# Packing Against an Acidic Helical Face: A Three-Helix Minibinder on a TPR Protein

The target is a tetratricopeptide repeat protein from Alphaproteobacteria, possibly a single domain of a longer chain. Such repeats stack pairs of helices into surfaces that often bind other proteins. Every structure and every binding outcome described here is computed from modeled complexes; none has been measured.

Target sequence: MTTSISLTWLAESYAKLDQPDEERRCLAEAARVVEINEERVFEAELLRLRGDLLNAASNQSGAEQHYRQAIAVAERQSAKLFQLRASTSLARLWRDQGRRVEAYDLLAPIYNWFTEGFDAPVLKEAKALLDELA

Starting binder sequence: DIRAIFAALSPRMQEKFRQFLRGLRAQYEIAKKNGDEEKARSVEEVAAAVLDLMEEVAEEREARRQ

Predicted complex (target, then binder):
């Protein structure tokens, strides 16, 4: 009881004095968190596309590293379509290197997880590649 | 509209896509300088995929607002 008035007065003073700066800080942090979460949601696709850029630059080792990272990110996020798309990119790279068995063994289990949505472009691309590799 | 889609992105995603497009332009110019038409087409295909992802990111941002 003896501290009730003093604590209330201090809390009101801090809130009143610091509220504009703290509100600005909270709003800036919220905006940063939204942008970071957006980047995290699409991280697998961003990694896959960076792999594509490296492949276009004839850096196949760097492309493979980024495709592997994209697959891992998508797997951790349970993002099955992103995982399939990244796995298809890696399988295509391995096919172009003559590594057909490795490409098939990578892609087939991931493709076979799907039970619907086979009209989607990502599933059609994976099926076409598997048929080529078989 | 590509410009409208880009303008709807967050500043962080705009910078990420700007970096992709800058890299693609550099590779395209190298391919054209070398007369490597196959590589130029490959770069154009990657550019199309980058633009498709831009649209997907913009759509996800709009869905969050709802």
């Amino acid at each position: 009881m003896t501290t009730s008035i003093s604590l209330t007065w201090l809390a009101e003073s801090y809130a009143k004095l610091d509220q504009p700066d703290e509100e600005r800080r909270c709003l800036a942090e919220a905006a940063r968190v939204v942008e970071i979460n957006e980047e995290r949601v699409f991280e697998a696709e961003l990694l896959r596309l960076r792999g594509d850029l490296l492949n276009a630059a004839s850096n196949q080792s760097g492309a493979e590293q980024h495709y592997r990272q994209a697959i891992a990110v998508a797997e951790r996020q349970s993002a099955k379509l992103f995982q399939l798309r990244a796995s298809t990119s890696l399988a295509r790279l391995w096919r172009d290197q003559g590594r057909r068995v490795e490409a098939y063994d990578l892609l087939a289990p991931i493709y076979n997880w799907f039970t619907e949505g086979f009209d989607a472009p990502v599933l059609k691309e994976a099926k076409a590649l598997l048929d080529e590799l078989a | 509209d590509i410009r409208a889609i880009f303008a709807a992105l967050s500043p962080r995603m705009q910078e990420k896509f700007r970096q992709f497009l800058r890299g693609l332009r550099a590779q395209y110019e190298i391919a054209k300088k070398n007369g490597d038409e196959e590589k130029a087409r490959s770069v154009e295909e990657v550019a199309a995929a980058v633009l498709d992802l831009m649209e997907e990111v913009a759509e996800e941002r709009e869905a969050r607002r709802q």

The site poses a mixed chemical problem. Target residues Phe42, Leu46, Leu49 and Leu53 offer a greasy strip, which rewards burial of nonpolar side chains. Around it stand target acids Glu35, Glu38, Glu39, Glu45 and Asp52, which attract positive charge and penalize polar groups buried without a partner. The binder, a 66-residue minibinder, answers with two helices. In helix 2, Arg12 and Lys16 pair with target Glu39, while Met13, Phe20 and Leu24 cover the leucines. In helix 3, Val46 sits by target Asp52, Leu53 and Val57 reach target Leu49 and Phe42, and Arg61 pairs with target Glu38. Ser10, in the loop before helix 2, hydrogen-bonds to target Glu38.

Each step below mutates the incumbent, the best design so far.

## 1. A49D

A49D, in binder helix 3, is favored by the calculation and becomes the incumbent. Ala49 makes only slight contact with target Leu49. Asp49 comes close to target Asp52, another negative charge, which should be mildly repulsive. The contacts therefore don't explain the gain, and the cause stays open.

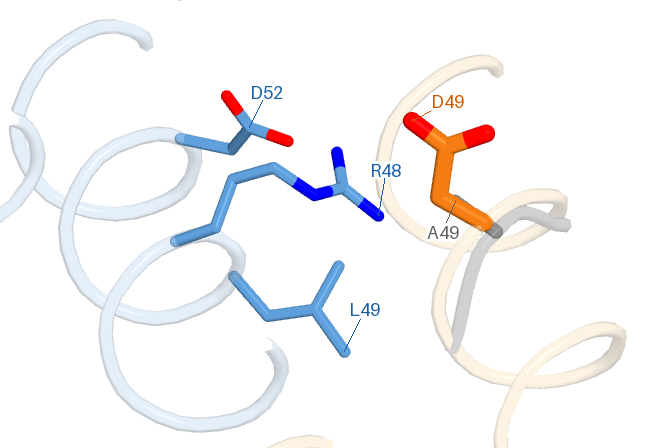
A49D beside target residues Arg48, Leu49 and Asp52, with the old side chain in gray, the new one in orange and the target in blue. Here and below, any dashes link polar atoms that lie close in one sampled model; a bond that most other predictions lack is treated as absent in the text.

## 2. K16G/L24K

K16G/L24K, a pair of mutations in helix 2, is strongly disfavored by the calculation, and the incumbent stays. Lys16 lies along target Glu39, and Leu24 covers target Leu53. The double mutant yields no dependable pose, so its new contacts can't be read. One plausible reason is that it gives up a positive charge near an acid and puts another where a nonpolar side chain was buried. The two effects can't be separated.

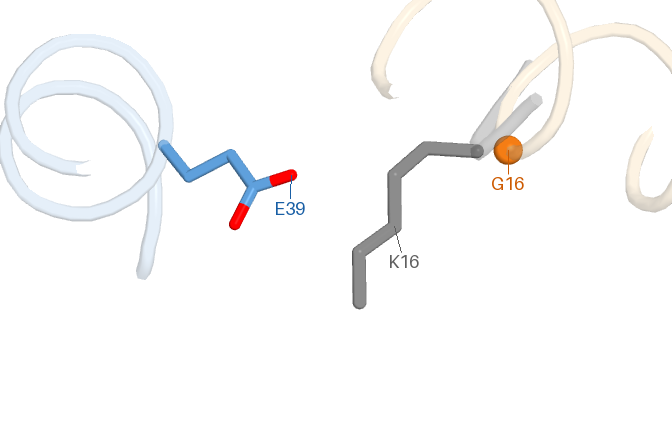
K16G, laid onto the earlier design's pose, with target residue Glu39.

## 3. V46I

V46I, in helix 3, is strongly favored by the calculation and is carried forward with A49D. Val46 touches target Asp52; Ile46 keeps that contact and adds target Leu53. Binder Phe20 and Gln27 also reach Leu53 now. At the other end, the Ser10 hydrogen bond moves from target Glu38 to Glu39, and Ser10 and Arg12 lose their packing on Glu35. The likely benefit is the extra nonpolar surface that the larger side chain buries.

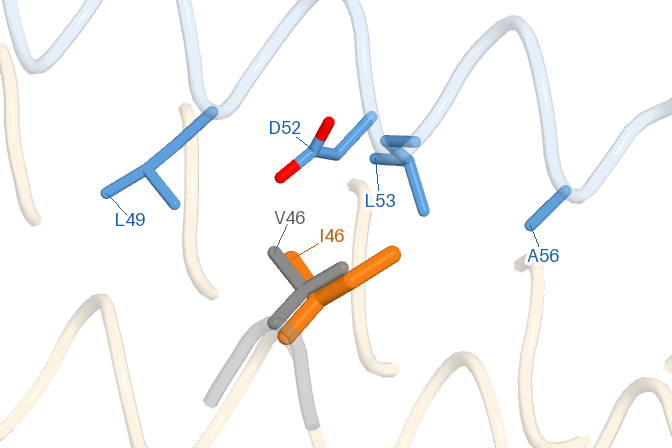
V46I with target residues Leu49, Asp52, Leu53 and Ala56.

## 4. V57F

V57F, toward the far end of helix 3, is strongly disfavored by the calculation, so Val57 remains. In the incumbent, Val57 packs on target Phe42. Phenylalanine might seem a natural partner for another aromatic ring, yet the model settles on no reliable placement for this variant. Its greater bulk may be too much for the space, though without a trusted pose that is only an inference.

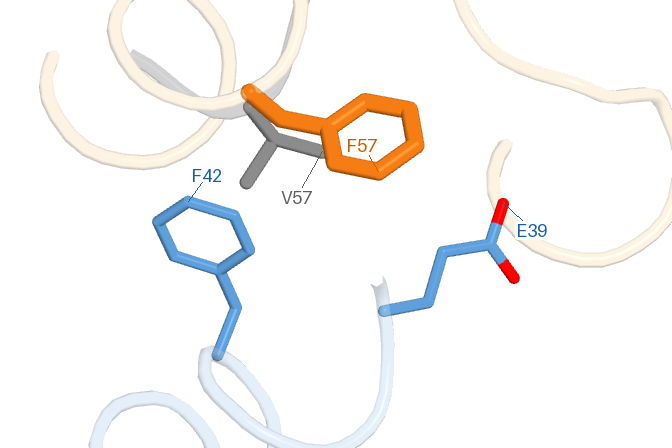
V57F, laid onto the earlier design's pose, with target residues Glu39 and Phe42.

## 5. K39R

K39R, near the start of helix 3, is strongly disfavored by the calculation and is not kept. Lys39 grazes target Ala56 and Ala57; Arg39 grazes only Ala56. The charge is the same, but the whole pose shifts, and binder Phe20 loses its packing on target Leu53. The larger arginine head group may fit less well here, although such small local changes don't fully account for so large a penalty.

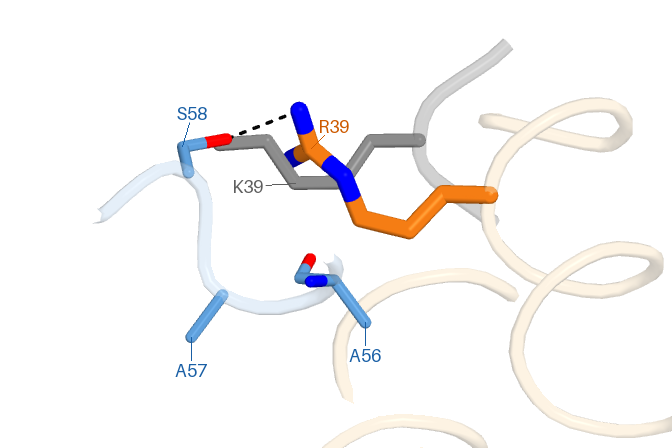
K39R with target residues Ala56, Ala57 and Ser58.

## 6. S10T

S10T, in the loop before helix 2, is strongly disfavored by the calculation, leaving the incumbent unchanged. Ser10 hydrogen-bonds to target Glu39. Threonine keeps the hydroxyl and adds a methyl group, but the modeled complex is too uncertain to show whether the bond survives. The added bulk is a possible culprit.

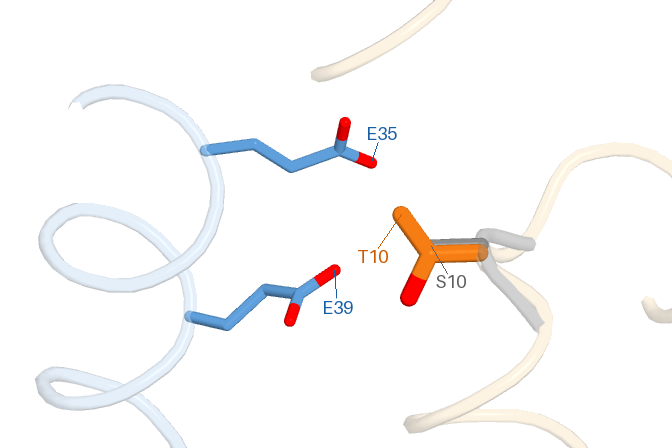
S10T, laid onto the earlier design's pose, with target residues Glu35 and Glu39.

## 7. S10N/F20W

S10N/F20W, which joins a loop mutation to one in the middle of helix 2, is strongly disfavored by the calculation. The incumbent stands. Ser10 bonds to target Glu39, while Phe20 covers target Leu46, Leu49, Arg50 and Leu53. No trustworthy pose emerges for the pair. Both replacements are larger than the originals, which may crowd the interface, but the blame can't be divided between them.

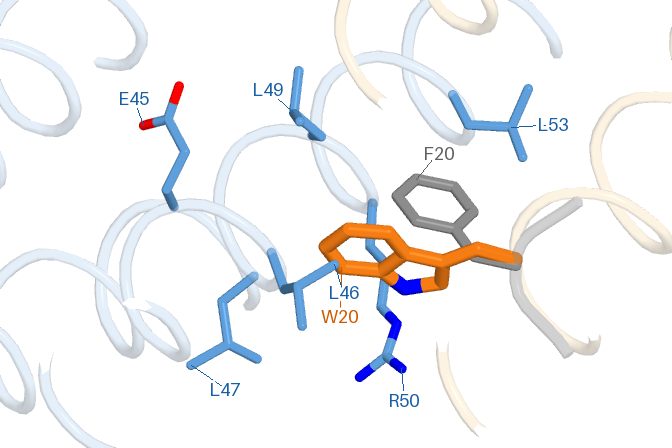
F20W, laid onto the earlier design's pose, with target residues Glu45, Leu46, Leu47, Leu49, Arg50 and Leu53.

## 8. A4R/F20L

A4R/F20L, one mutation in helix 1 and one in helix 2, is favored by the calculation, and both changes are carried forward. Residue 4 has no steady contact with the target before or after. Leu20 gives up target Leu46 but still packs on Leu49, Arg50 and Leu53. Elsewhere, Ser10 returns to Glu38 and packs on Glu35, and Met13 gains Glu38; Arg12 loses Ile36, and Gln27 loses Leu53. Leucine's smaller, flexible side chain may suit the leucine-rich strip, but A4R could also contribute.

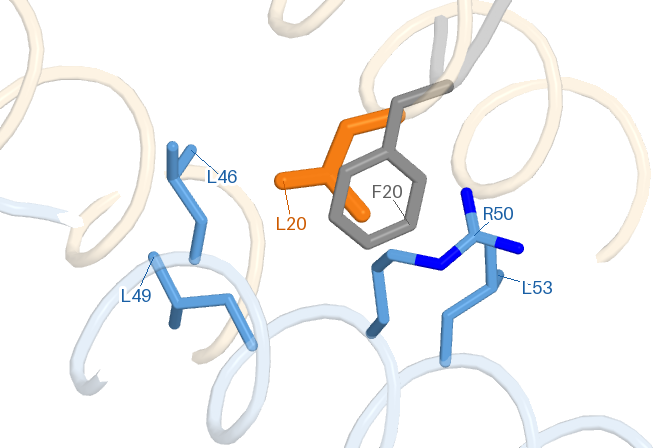
F20L with target residues Leu46, Leu49, Arg50 and Leu53.

## 9. V57F

V57F, now tried in the new background, is strongly disfavored by the calculation, and Val57 stays. This time the pose can be read: Phe57 packs on target Glu38 and Phe42, just as Val57 does. The losses lie elsewhere, as Ser10 gives up its hydrogen bond to Glu38 and Met13 its packing on the same residue. The bulkier ring may disturb these neighbors around Glu38.

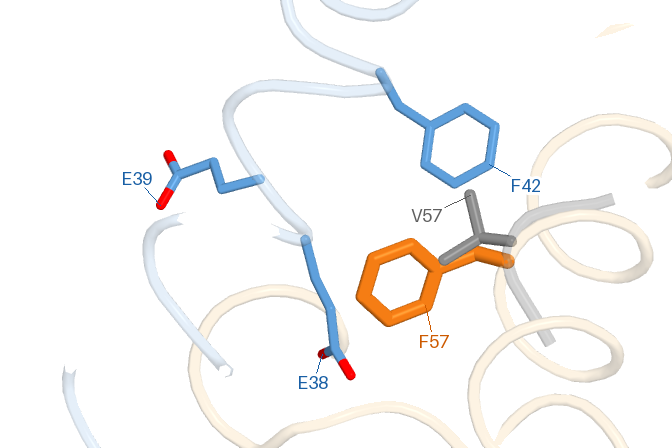
V57F with target residues Glu38, Glu39 and Phe42.

## 10. Q19E

Q19E, in helix 2, is neither favored nor disfavored by the calculation, and the incumbent keeps Gln19. Gln19 only brushes target Arg50, whereas Glu19 forms a salt bridge with it. The opposite charges match, but the new pairing brings no predicted gain. Such a bond may be offset by the cost of stripping water from both charges.

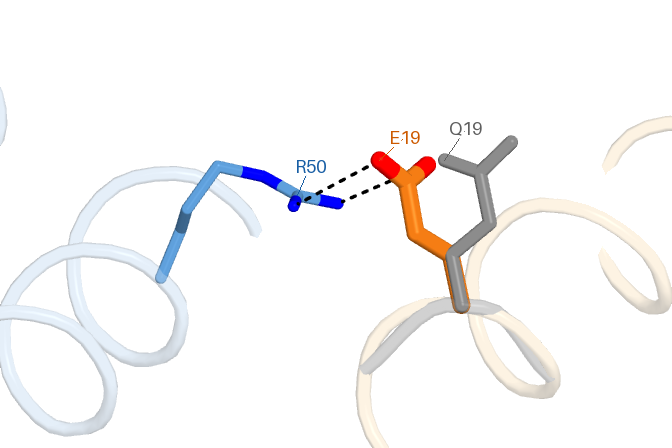
Q19E with target residue Arg50.

## 11. F17Y

F17Y, also in helix 2, is strongly disfavored by the calculation, and Phe17 is retained. Both side chains pack on target Leu46, so the listed contacts don't distinguish them. The difference is one hydroxyl group, and a plausible inference is that this added polarity is costly against a nonpolar partner.

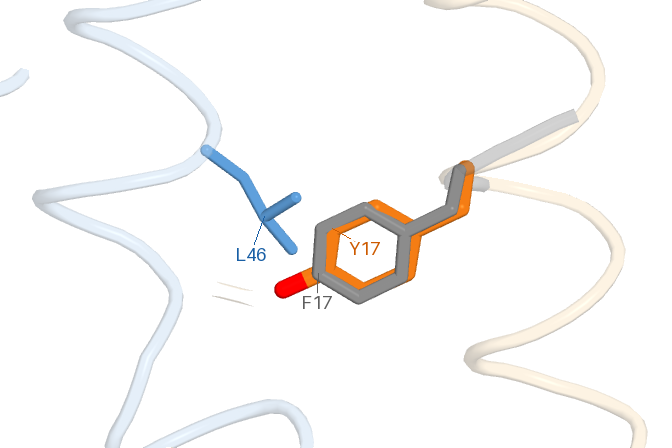
F17Y with target residue Leu46.

## 12. V57L

V57L, in helix 3, is disfavored by the calculation, though less severely than phenylalanine at the same position. The incumbent is unchanged. Val57 packs on target Glu38 and Phe42; Leu57 keeps only Phe42. Binder Arg64 gains a salt bridge with Glu38, while Met13 loses its contact there. Again, a side chain larger than valine appears to fit less well beside Glu38.

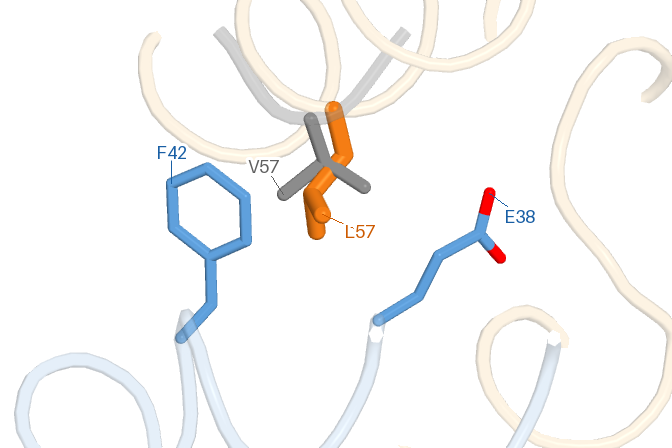
V57L with target residues Glu38 and Phe42.

## 13. L20V

L20V, in helix 2, is strongly disfavored by the calculation, so Leu20 stays. Leu20 packs on target Leu49, Arg50 and Leu53. Val20 only skims Arg50 and Leu53 and no longer registers at Leu49. Both residues are nonpolar, so the likely problem is reach: valine is too short to fill the space.

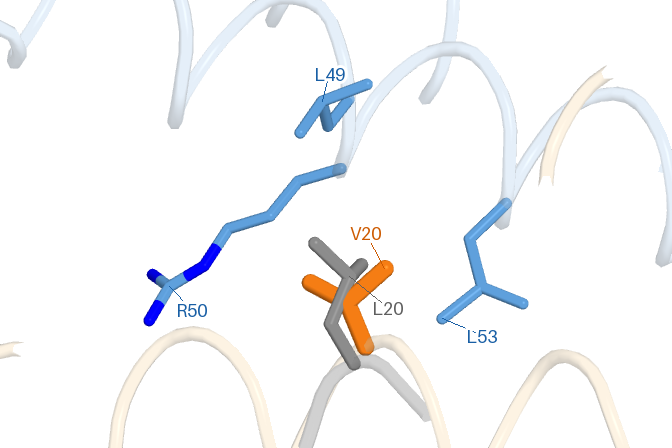
L20V with target residues Leu49, Arg50 and Leu53.

## 14. G23L

G23L, in helix 2, is disfavored by the calculation, and Gly23 remains. Gly23 scarcely meets target Leu53, while Leu23 packs on it. Gln27 also gains a hydrogen bond to the backbone of Leu53, and Arg12 regains Ile36. In exchange, Ser10 switches from Glu38 to Glu39 and leaves Glu35, and Met13 loses Glu38. The added bulk may shift the helix's balance of contacts, but the tally alone doesn't settle the matter.

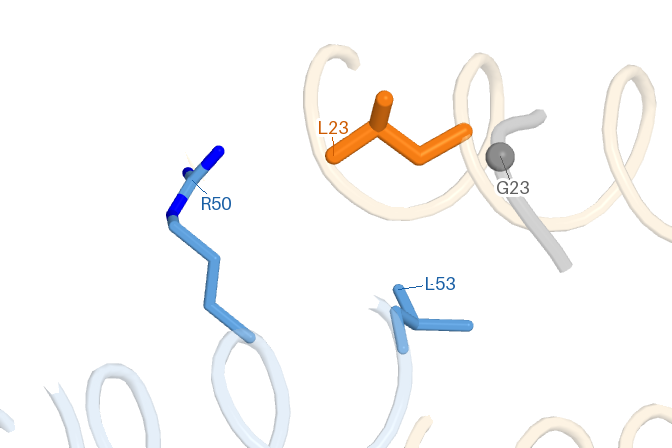
G23L with target residues Arg50 and Leu53.

## 15. L20Q

L20Q, in helix 2, is strongly disfavored by the calculation, and the incumbent holds. Leu20's nonpolar packing on target Leu49, Arg50 and Leu53 is replaced by a polar amide, and the model finds no dependable pose. Glutamine is long enough to span the gap, so its polarity is the likelier fault.

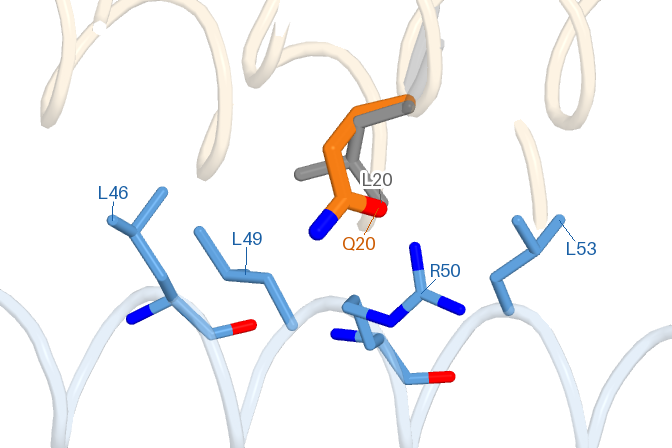
L20Q, laid onto the earlier design's pose, with target residues Leu46, Leu49, Arg50 and Leu53.

## 16. A31F/V57F

A31F/V57F, pairing the end of helix 2 with helix 3, is strongly disfavored by the calculation, and neither mutation is kept. Ala31 has no steady target contact; Phe31 merely grazes target Ala56. Phe57 holds Glu38 and Phe42, as Val57 does, but the pose shifts. Ser10 and Met13 lose Glu38, and Lys39 loses its hydrogen bond to the backbone of Ala56. V57F fares badly alone as well, so the share due to A31F is unknown.

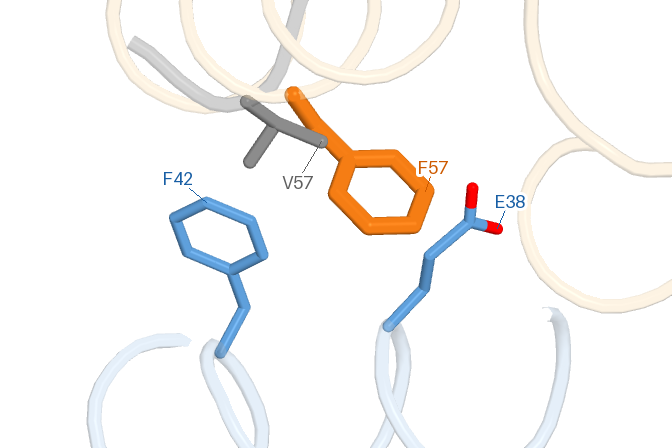
V57F with target residues Glu38 and Phe42.

## What this target wants from a binder

The overall best design is the incumbent from step 8, carrying A4R, F20L, V46I and A49D. It is strongly favored over the starting design by the calculation.

Final binder sequence: DIRRIFAALSPRMQEKFRQLLRGLRAQYEIAKKNGDEEKARSVEEIAADVLDLMEEVAEEREARRQ

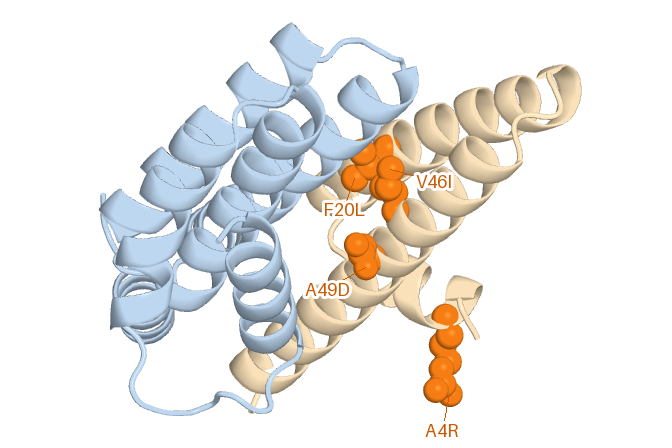
The whole final complex, with the target in pale blue, the binder in pale orange and the side chains that differ from the start as orange spheres.

The predictions favor nonpolar side chains of fitted size along the greasy strip. Position 46 prefers isoleucine to valine, beside target Asp52. Position 20 wants leucine: valine is too short and glutamine too polar, while the advantage over phenylalanine was seen only together with A4R. Position 17 favors phenylalanine without tyrosine's hydroxyl. Position 57, against target Phe42 and Glu38, favors valine; leucine and phenylalanine both do worse.

At the acidic edge, Arg12 and Arg61 form salt bridges with target Glu39 and Glu38, a sensible match of charge, though neither was varied. Serine at position 10 is best left alone, since threonine fails by itself and asparagine fails alongside F20W. Lysine is preferred to arginine at position 39, and glycine to leucine at position 23. Lys16 and Leu24 were changed only together, so keeping both is prudent rather than proven.

Two cautions remain. A new contact is not automatically a gain, as Q19E and G23L show. Nor does every gain have a visible cause: A49D is favored despite placing its charge near target Asp52.